Designing a nanobody against a bacterial DUF1844 protein

The target is a bacterial DUF1844 domain-containing protein.

Target sequence: MSKKGDGFTMEEEGKQKLSTREAMPKIDFSSFILSLYSSGLVQLGKVEEPSTGKKSVNLDLAQHSIDMIAMLEEKTCGNLTSDEENLLKTLLSELRLAYVEARA

Starting nanobody, numbered sequentially rather than by an antibody scheme: EVQLVESGGGLVQPGGSLTLSCAASGFTKPFDVMAWYRQAPGKKRELVAGVTLRGTKLYMDSVKGRFTISRDNAKNSVYLQMNSLRAEDTAVYYCAALQWKDYGKYEEYWGQGTLVTVSS

Computed backbone of the complex, before any changes:
């Protein structure tokens, strides 16, 4: 359901804009946890795996993705902006619920 | 010690409604996920619906539009409103709660179940 419009300027993104520097992606905490979340969704069969085009479930890898986000929550306690904290908690909650669905 | 106790099961006619409740005790934090499962005779226990601490809800296709899950985070209680009940909904319904601990481990807590029978 989520849509993502990120990326570096490469021919694969299909951008024909005269300048891609306007939307140049930043490396930041929110982008990082979104990438971990995306990996978790692939591992839970919610999103097709890019290399195969298939959906499959790997609960061990999904648990690892959940672990990484949970570890970040612990290590960043008290150091996140309100937006970062809300995003992290939301994504972690969503992955845990997706895990429950996938193991059923 | 965490304990979950279901209530609200019973005998109901097809097309009828029931509300299941799950009361929790012995917890120290709100649970990360609370869910309802059911097990019909001779079948595997299956997920029915789930809800996160932040209010995100999940329903299996067989119950979408008929069942509504909700929770009260302060009480760590979860509810299942079941409408338009069918014979296929007959099962023992179990409340479950999941709490993630350090590094991907989680604890599962289960109630003893409440029987829902949908029959003429």
């Amino acid at each position: 359901m989520s849509k993502k419009g990120d990326g570096f300027t490469m021919e694969e993104e299909g951008k024909q804009k005269l300048s891609t520097r306007e939307a140049m992606p930043k490396i930041d905490f929110s982008s990082f946890i979104l990438s971990l979340y995306s990996s978790g969704l692939v591992q839970l069969g919610k999103v097709e795996e890019p290399s195969t085009g298939k959906k499959s479930v790997n609960l061990d890898l999904a648990q690892h993705s959940i672990d990484m986000i949970a570890m970040l929550e612990e290590k960043t306690c008290g150091n996140l902006t309100s937006d970062e904290e809300n995003l992290l908690k939301t994504l972690l909650s969503e992955l845990r619920l997706a895990y429950v669905e996938a193991r059923a | 010690e965490v304990q979950l106790v279901e209530s609200g099961g019973g005998l109901v006619q097809p097309g009828g409604s029931l509300t299941l409740s799950c009361a929790a005790s012995g917890f120290t934090k709100p649970f990360d996920v609370m869910a309802w499962y059911r097990q019909a005779p001779g079948k595997k226990r299956e997920l029915v619906a789930g809800v996160t601490l932040r209010g995100t809800k999940l329903y299996m296709d067989s119950v979408k539009g008929r069942f509504t899950i909700s929770r009260d985070n302060a009480k760590n209680s979860v509810y299942l409103q079941m409408n338009s009940l069918r014979a296929e909904d007959t099962a023992v319904y179990y409340c479950a709660a999941l709490q993630w601990k350090d590094y991907g481990k989680y604890e599962e807590y289960w109630g003893q179940g409440t029987l829902v029978t949908v029959s003429s």

All structures and outcomes here are computed predictions, and none has been tested by experiment.

The first trial is Y106N, in the binder's CDR3 loop. All told, the variant is predicted to bind about as well as the starting design, which remains the baseline. The binder's Tyr106 rests against the target's Tyr99 and hydrogen bonds to its Arg103. The smaller asparagine gives up those contacts and bonds to target Gln63 instead. Elsewhere, binder Val33 loses touch with target Leu97, and binder Tyr103 loses its hydrogen bond to target Glu74. Either the new bond compensates, or the lost contacts are worth little.

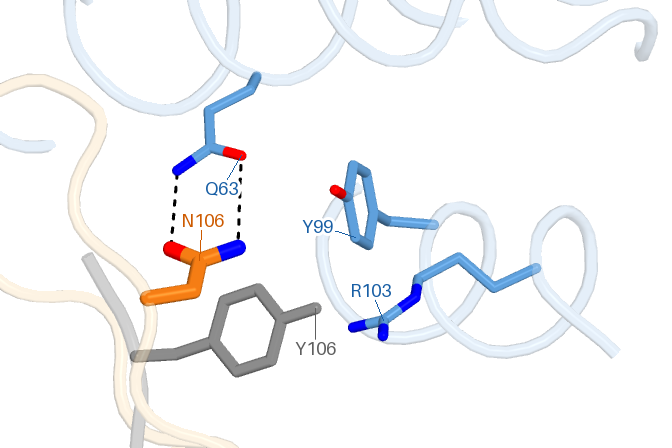
Y106N, with the old side chain in gray, the new one in orange, and target residues Gln63, Tyr99 and Arg103 in blue. Dashes in these pictures mark polar contacts in a single prediction; the text goes by what most predictions agree on, which may be fewer bonds.

When introduced at the same position, Y106F has no appreciable effect on predicted binding, and the baseline stays. Phenylalanine keeps the ring against target Tyr99 and also touches Gln63, but it lacks the hydroxyl to bond with target Arg103. The bond from binder Tyr103 to target Glu74 again disappears. The hydroxyl of Tyr106 appears dispensable.

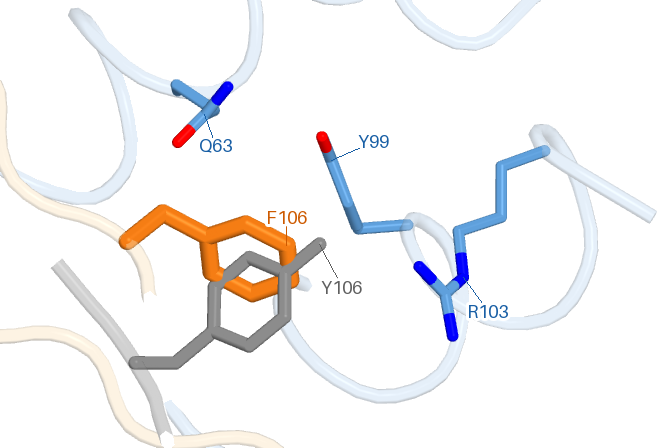
Y106F beside target residues Gln63, Tyr99 and Arg103.

Engineered into the baseline, the Y106E substitution tightens predicted binding and is carried forward. Glutamate still lies against target Tyr99, now hydrogen bonds to it, and forms a salt bridge with target Arg103. The gain comes even though binder Val33 slips off target Leu97 and the framework's Tyr37 loses its bond to Arg103. Since neither neutral replacement helps, the likely advantage is a negative charge beside the target's arginine.

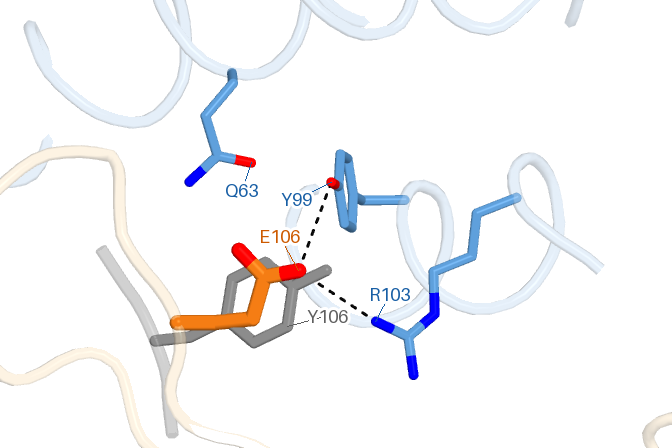
Y106E beside target residues Gln63, Tyr99 and Arg103.

With T52Y in CDR2 and W100Q in CDR3 together, predicted binding goes down sharply, and the pair is dropped. In the baseline, binder Thr52 sits against the target's Ser93 and Leu97, while binder Trp100 lies against its Arg96 and Tyr99. The variant cannot be placed reliably on the target, so its contacts are unknown. Tyrosine may be too bulky at 52, or glutamine may be a poor substitute for tryptophan's broad surface, but this trial cannot separate the two.

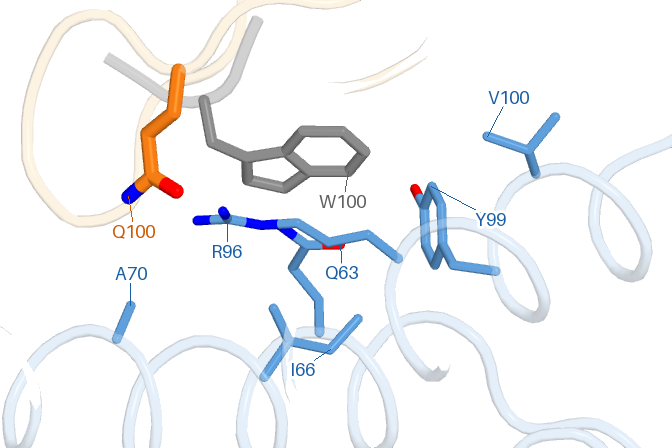
W100Q, laid onto the earlier design's pose, with target residues including Ile66, Arg96 and Tyr99.

Next comes D32E in CDR1. This variant is predicted to bind more weakly, so Asp32 stays. Both acids press against target Arg96 and form a salt bridge with it, so the contacts do not explain the loss. Perhaps glutamate's extra methylene makes the same pairing harder to hold in a good geometry.

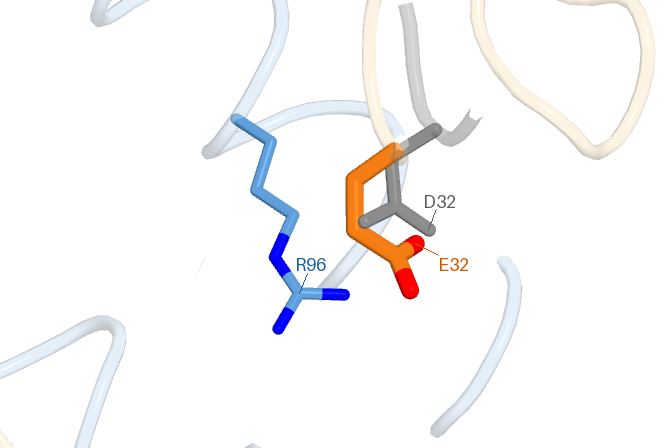
D32E next to target residue Arg96.

Introduced together, V33Q in CDR1 and E106H in CDR3 severely impair predicted binding, and neither is kept. Beforehand, binder Val33 nestles against the target's Arg96 and Val100, and binder Glu106 engages its Tyr99 and Arg103. No trustworthy arrangement of the complex emerges afterward. A longer, polar side chain in place of valine and the loss of the acid at 106 are both plausible causes.

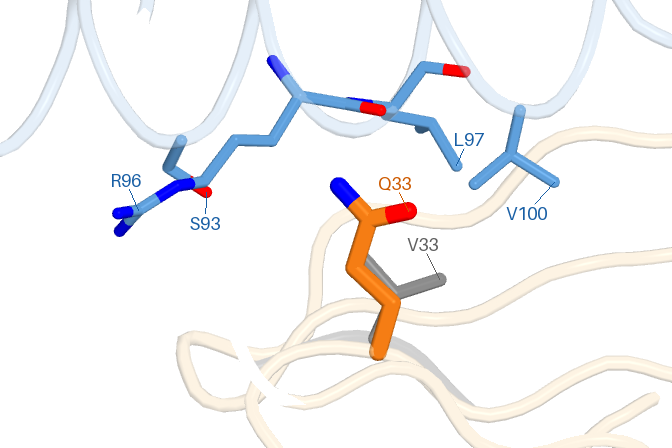
V33Q among target residues Ser93, Arg96, Leu97 and Val100.

Built into the baseline, T52N greatly tightens predicted binding, and the variant becomes the new baseline. Like threonine, the binder's Asn52 fits against target Ser93 and Leu97, but its amide also hydrogen bonds to the backbone of Ser93. Other contacts follow: binder Val33 regains target Leu97, and binder Thr56 now touches and hydrogen bonds to target Glu94. A compact polar side chain seems to seat CDR2 better along this helix.

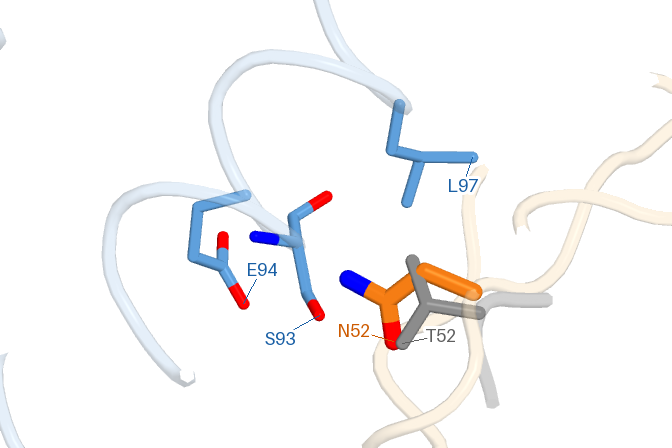
T52N with target residues Ser93, Glu94 and Leu97.

With R54K in CDR2 and Y103F in CDR3, predicted binding stays put, as does the baseline. The binder's Arg54 hydrogen bonds to target Asn86 and Thr90 and leans on Thr90 and Ser93. Lysine keeps the bond to Asn86 and lies along target Lys89 and Thr90. At binder position 103, phenylalanine preserves the ring's contacts with target Asp67, Ala70 and Met71 but cannot bond to Glu74. Unless the substitutions offset each other, the lost hydrogen bonds contribute little.

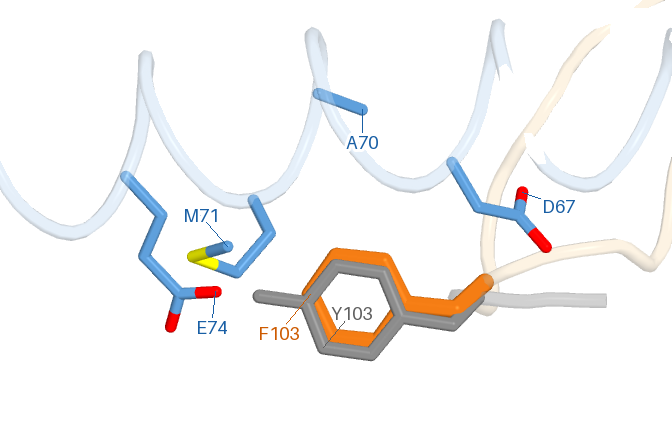
Y103F with target residues Asp67, Ala70, Met71 and Glu74.

The next trial combines D32Y and E106H. All told, the variant is predicted to bind far more weakly and is discarded. Binder Tyr32 still touches target Arg96, but without aspartate's salt bridge. Binder His106 stays against target Tyr99 without bonding to it, and a hydrogen bond replaces the salt bridge to target Arg103. Taking an acid away from each arginine probably explains the drop, though the share due to each substitution is unknown.

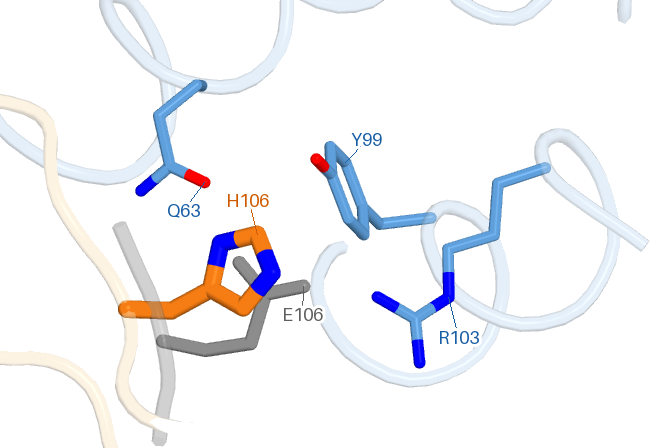
E106H beside target residues Gln63, Tyr99 and Arg103.

When introduced into CDR2, N52M badly impairs predicted binding, so Asn52 is retained. Methionine cannot reproduce asparagine's hydrogen bond to the backbone of target Ser93, and its longer chain may not fit beside target Leu97. The modelled complex is too uncertain to confirm either idea, but this time the loss traces to position 52 alone.

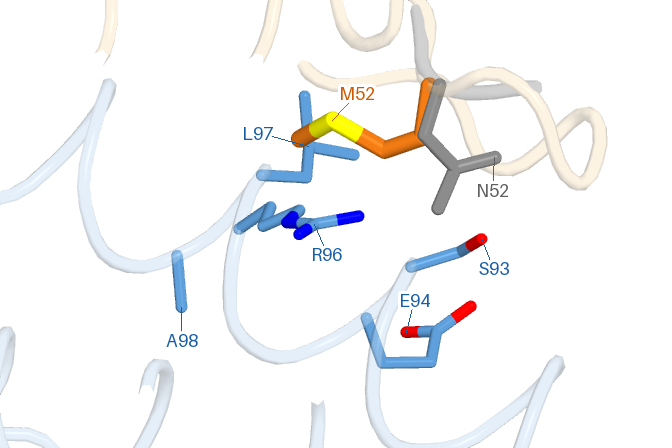
N52M, laid onto the earlier design's pose, with target residues including Ser93, Glu94 and Leu97.

Engineered into the baseline together, R54D and Y103F loosen predicted binding and are set aside. Binder Asp54 loses arginine's bonds to target Asn86 and Thr90 and brings a negative charge close to target Glu94. Binder Phe103 keeps the target's Asp67 and Met71 but loses Ala70 and Glu74. An added hydrogen bond from binder Asn52 to target Ser93 does not make up the difference. Because Y103F is tolerated alongside R54K, aspartate is the likely culprit, probably through charge repulsion.

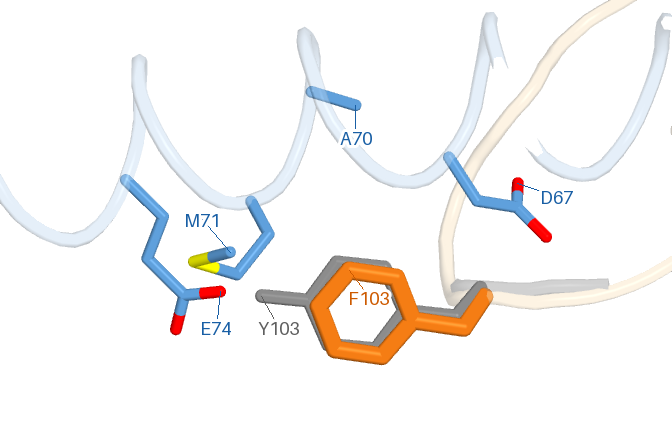
Y103F near target residues Asp67, Ala70, Met71 and Glu74.

With T56S in CDR2 and L98V in CDR3, predicted binding goes up, and both join the baseline. Binder Ser56 keeps the hydrogen bond to target Glu94 while shedding threonine's packing against Glu94 and Leu97. Binder Val98 touches target Val100, as leucine does, and binder Trp100 now reaches target Ile66. The smaller side chains may let the surfaces settle together more comfortably, but neither substitution can be credited alone.

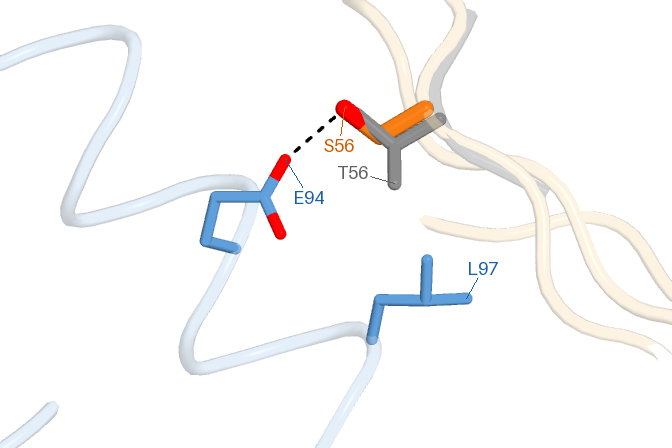
T56S with target residues Glu94 and Leu97.

The R54L variant is predicted to bind much like this new baseline and is not adopted. Leucine covers the same target residues as arginine, Lys89, Thr90 and Ser93, without the hydrogen bonds to Asn86 and Thr90. Binder Tyr103 also loses contact with target Asp67. Position 54 apparently needs neither a positive charge nor those bonds.

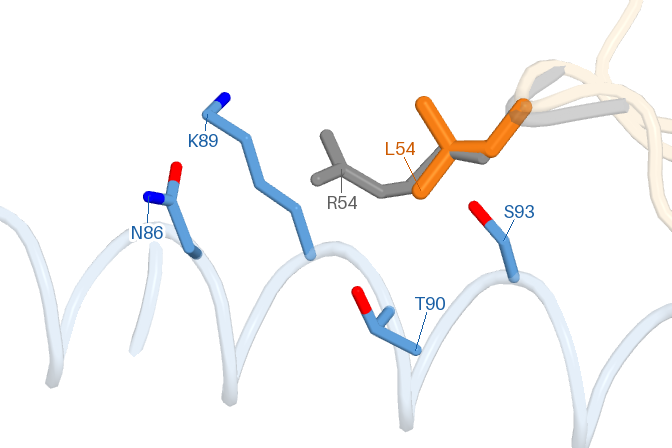
R54L with target residues Asn86, Lys89, Thr90 and Ser93.

Introduced at the same site, R54N has little effect on predicted binding, and Arg54 stays. Asparagine trades arginine's contacts for a hydrogen bond to the backbone of target Thr90, while binder Asn52 gains a bond to target Glu94. Asparagine is about the size of aspartate but neutral, which supports the idea that charge is the trouble with R54D.

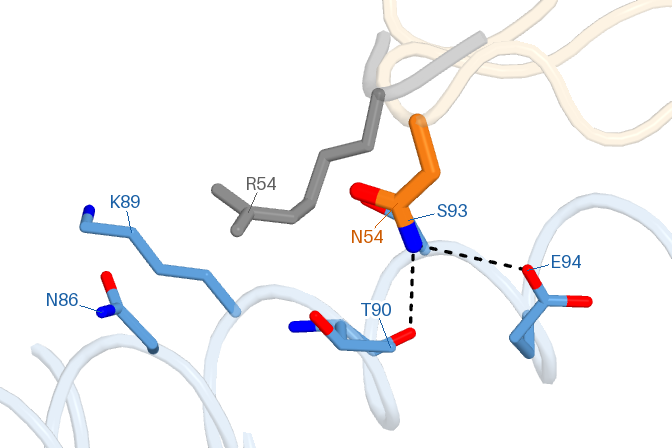
R54N with target residues Asn86, Lys89, Thr90, Ser93 and Glu94.

Built into the baseline, K57T in CDR2 and Y103P in CDR3 roughly preserve predicted binding, and the baseline is unchanged. Binder residue 57 only grazes target Leu97, whether lysine or threonine. Binder Pro103 keeps contact with target Asp67 but gives up the packing on Met71 and the bond to Glu74. The tyrosine ring seems to matter less than its contacts suggest, although K57T could mask a loss.

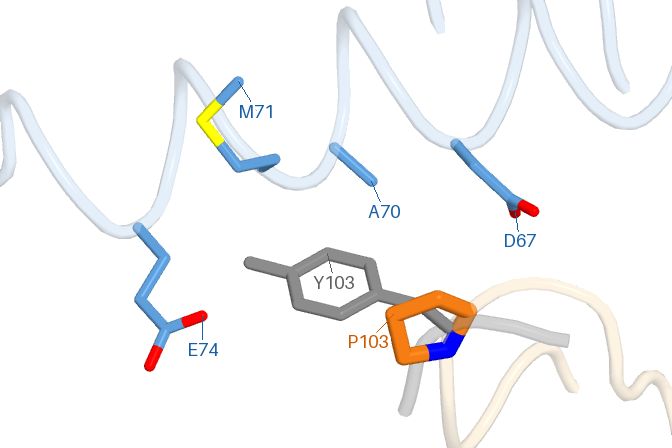
Y103P with target residues Asp67, Ala70, Met71 and Glu74.

With D32S in CDR1, predicted binding goes down, and the baseline keeps Asp32. Aspartate lies against target Arg96 in a salt bridge, whereas the short, neutral serine hardly reaches it. Taken with D32E, this suggests that both charge and length matter here.

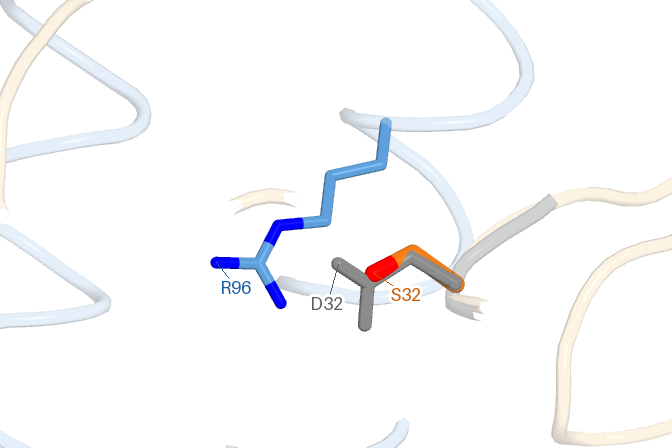
D32S next to target residue Arg96.

The best design overall carries T52N, T56S, L98V and Y106E. It is predicted to bind far better than the starting nanobody, with a confidently modelled interface.

Final sequence: EVQLVESGGGLVQPGGSLTLSCAASGFTKPFDVMAWYRQAPGKKRELVAGVNLRGSKLYMDSVKGRFTISRDNAKNSVYLQMNSLRAEDTAVYYCAAVQWKDYGKEEEYWGQGTLVTVSS

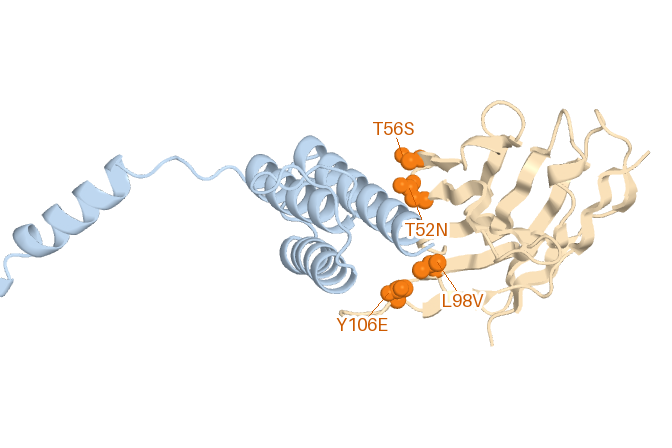
The final complex, with the target in pale blue, the binder in pale orange, and the side chains changed by T52N, T56S, L98V and Y106E as orange spheres.

On this largely helical surface, the predictions favor a binder that meets the target's arginines with acids: Asp32 for target Arg96, and Glu106, alongside the unchanged Glu108, for target Arg103. They strongly favor asparagine at binder position 52, where it bonds to the backbone of target Ser93, and they prefer the smaller Ser56 and Val98 as a pair. The binder's Val33, Leu58 and Val98 cover the hydrophobic patch at target Leu97 and Val100, while binder Trp100 lies against target Ile66, Arg96 and Tyr99. Keeping Val33 and Trp100 looks prudent, although each is replaced only in a paired trial.

Binder positions 54 and 103 are more forgiving. The first accepts basic, hydrophobic or neutral polar side chains, and the second tolerates phenylalanine or proline in the company of another substitution. What the predictions disfavor is aspartate at 54 near target Glu94, methionine and possibly other large residues at 52, a longer or uncharged replacement for Asp32, and giving up the negative charge at 106.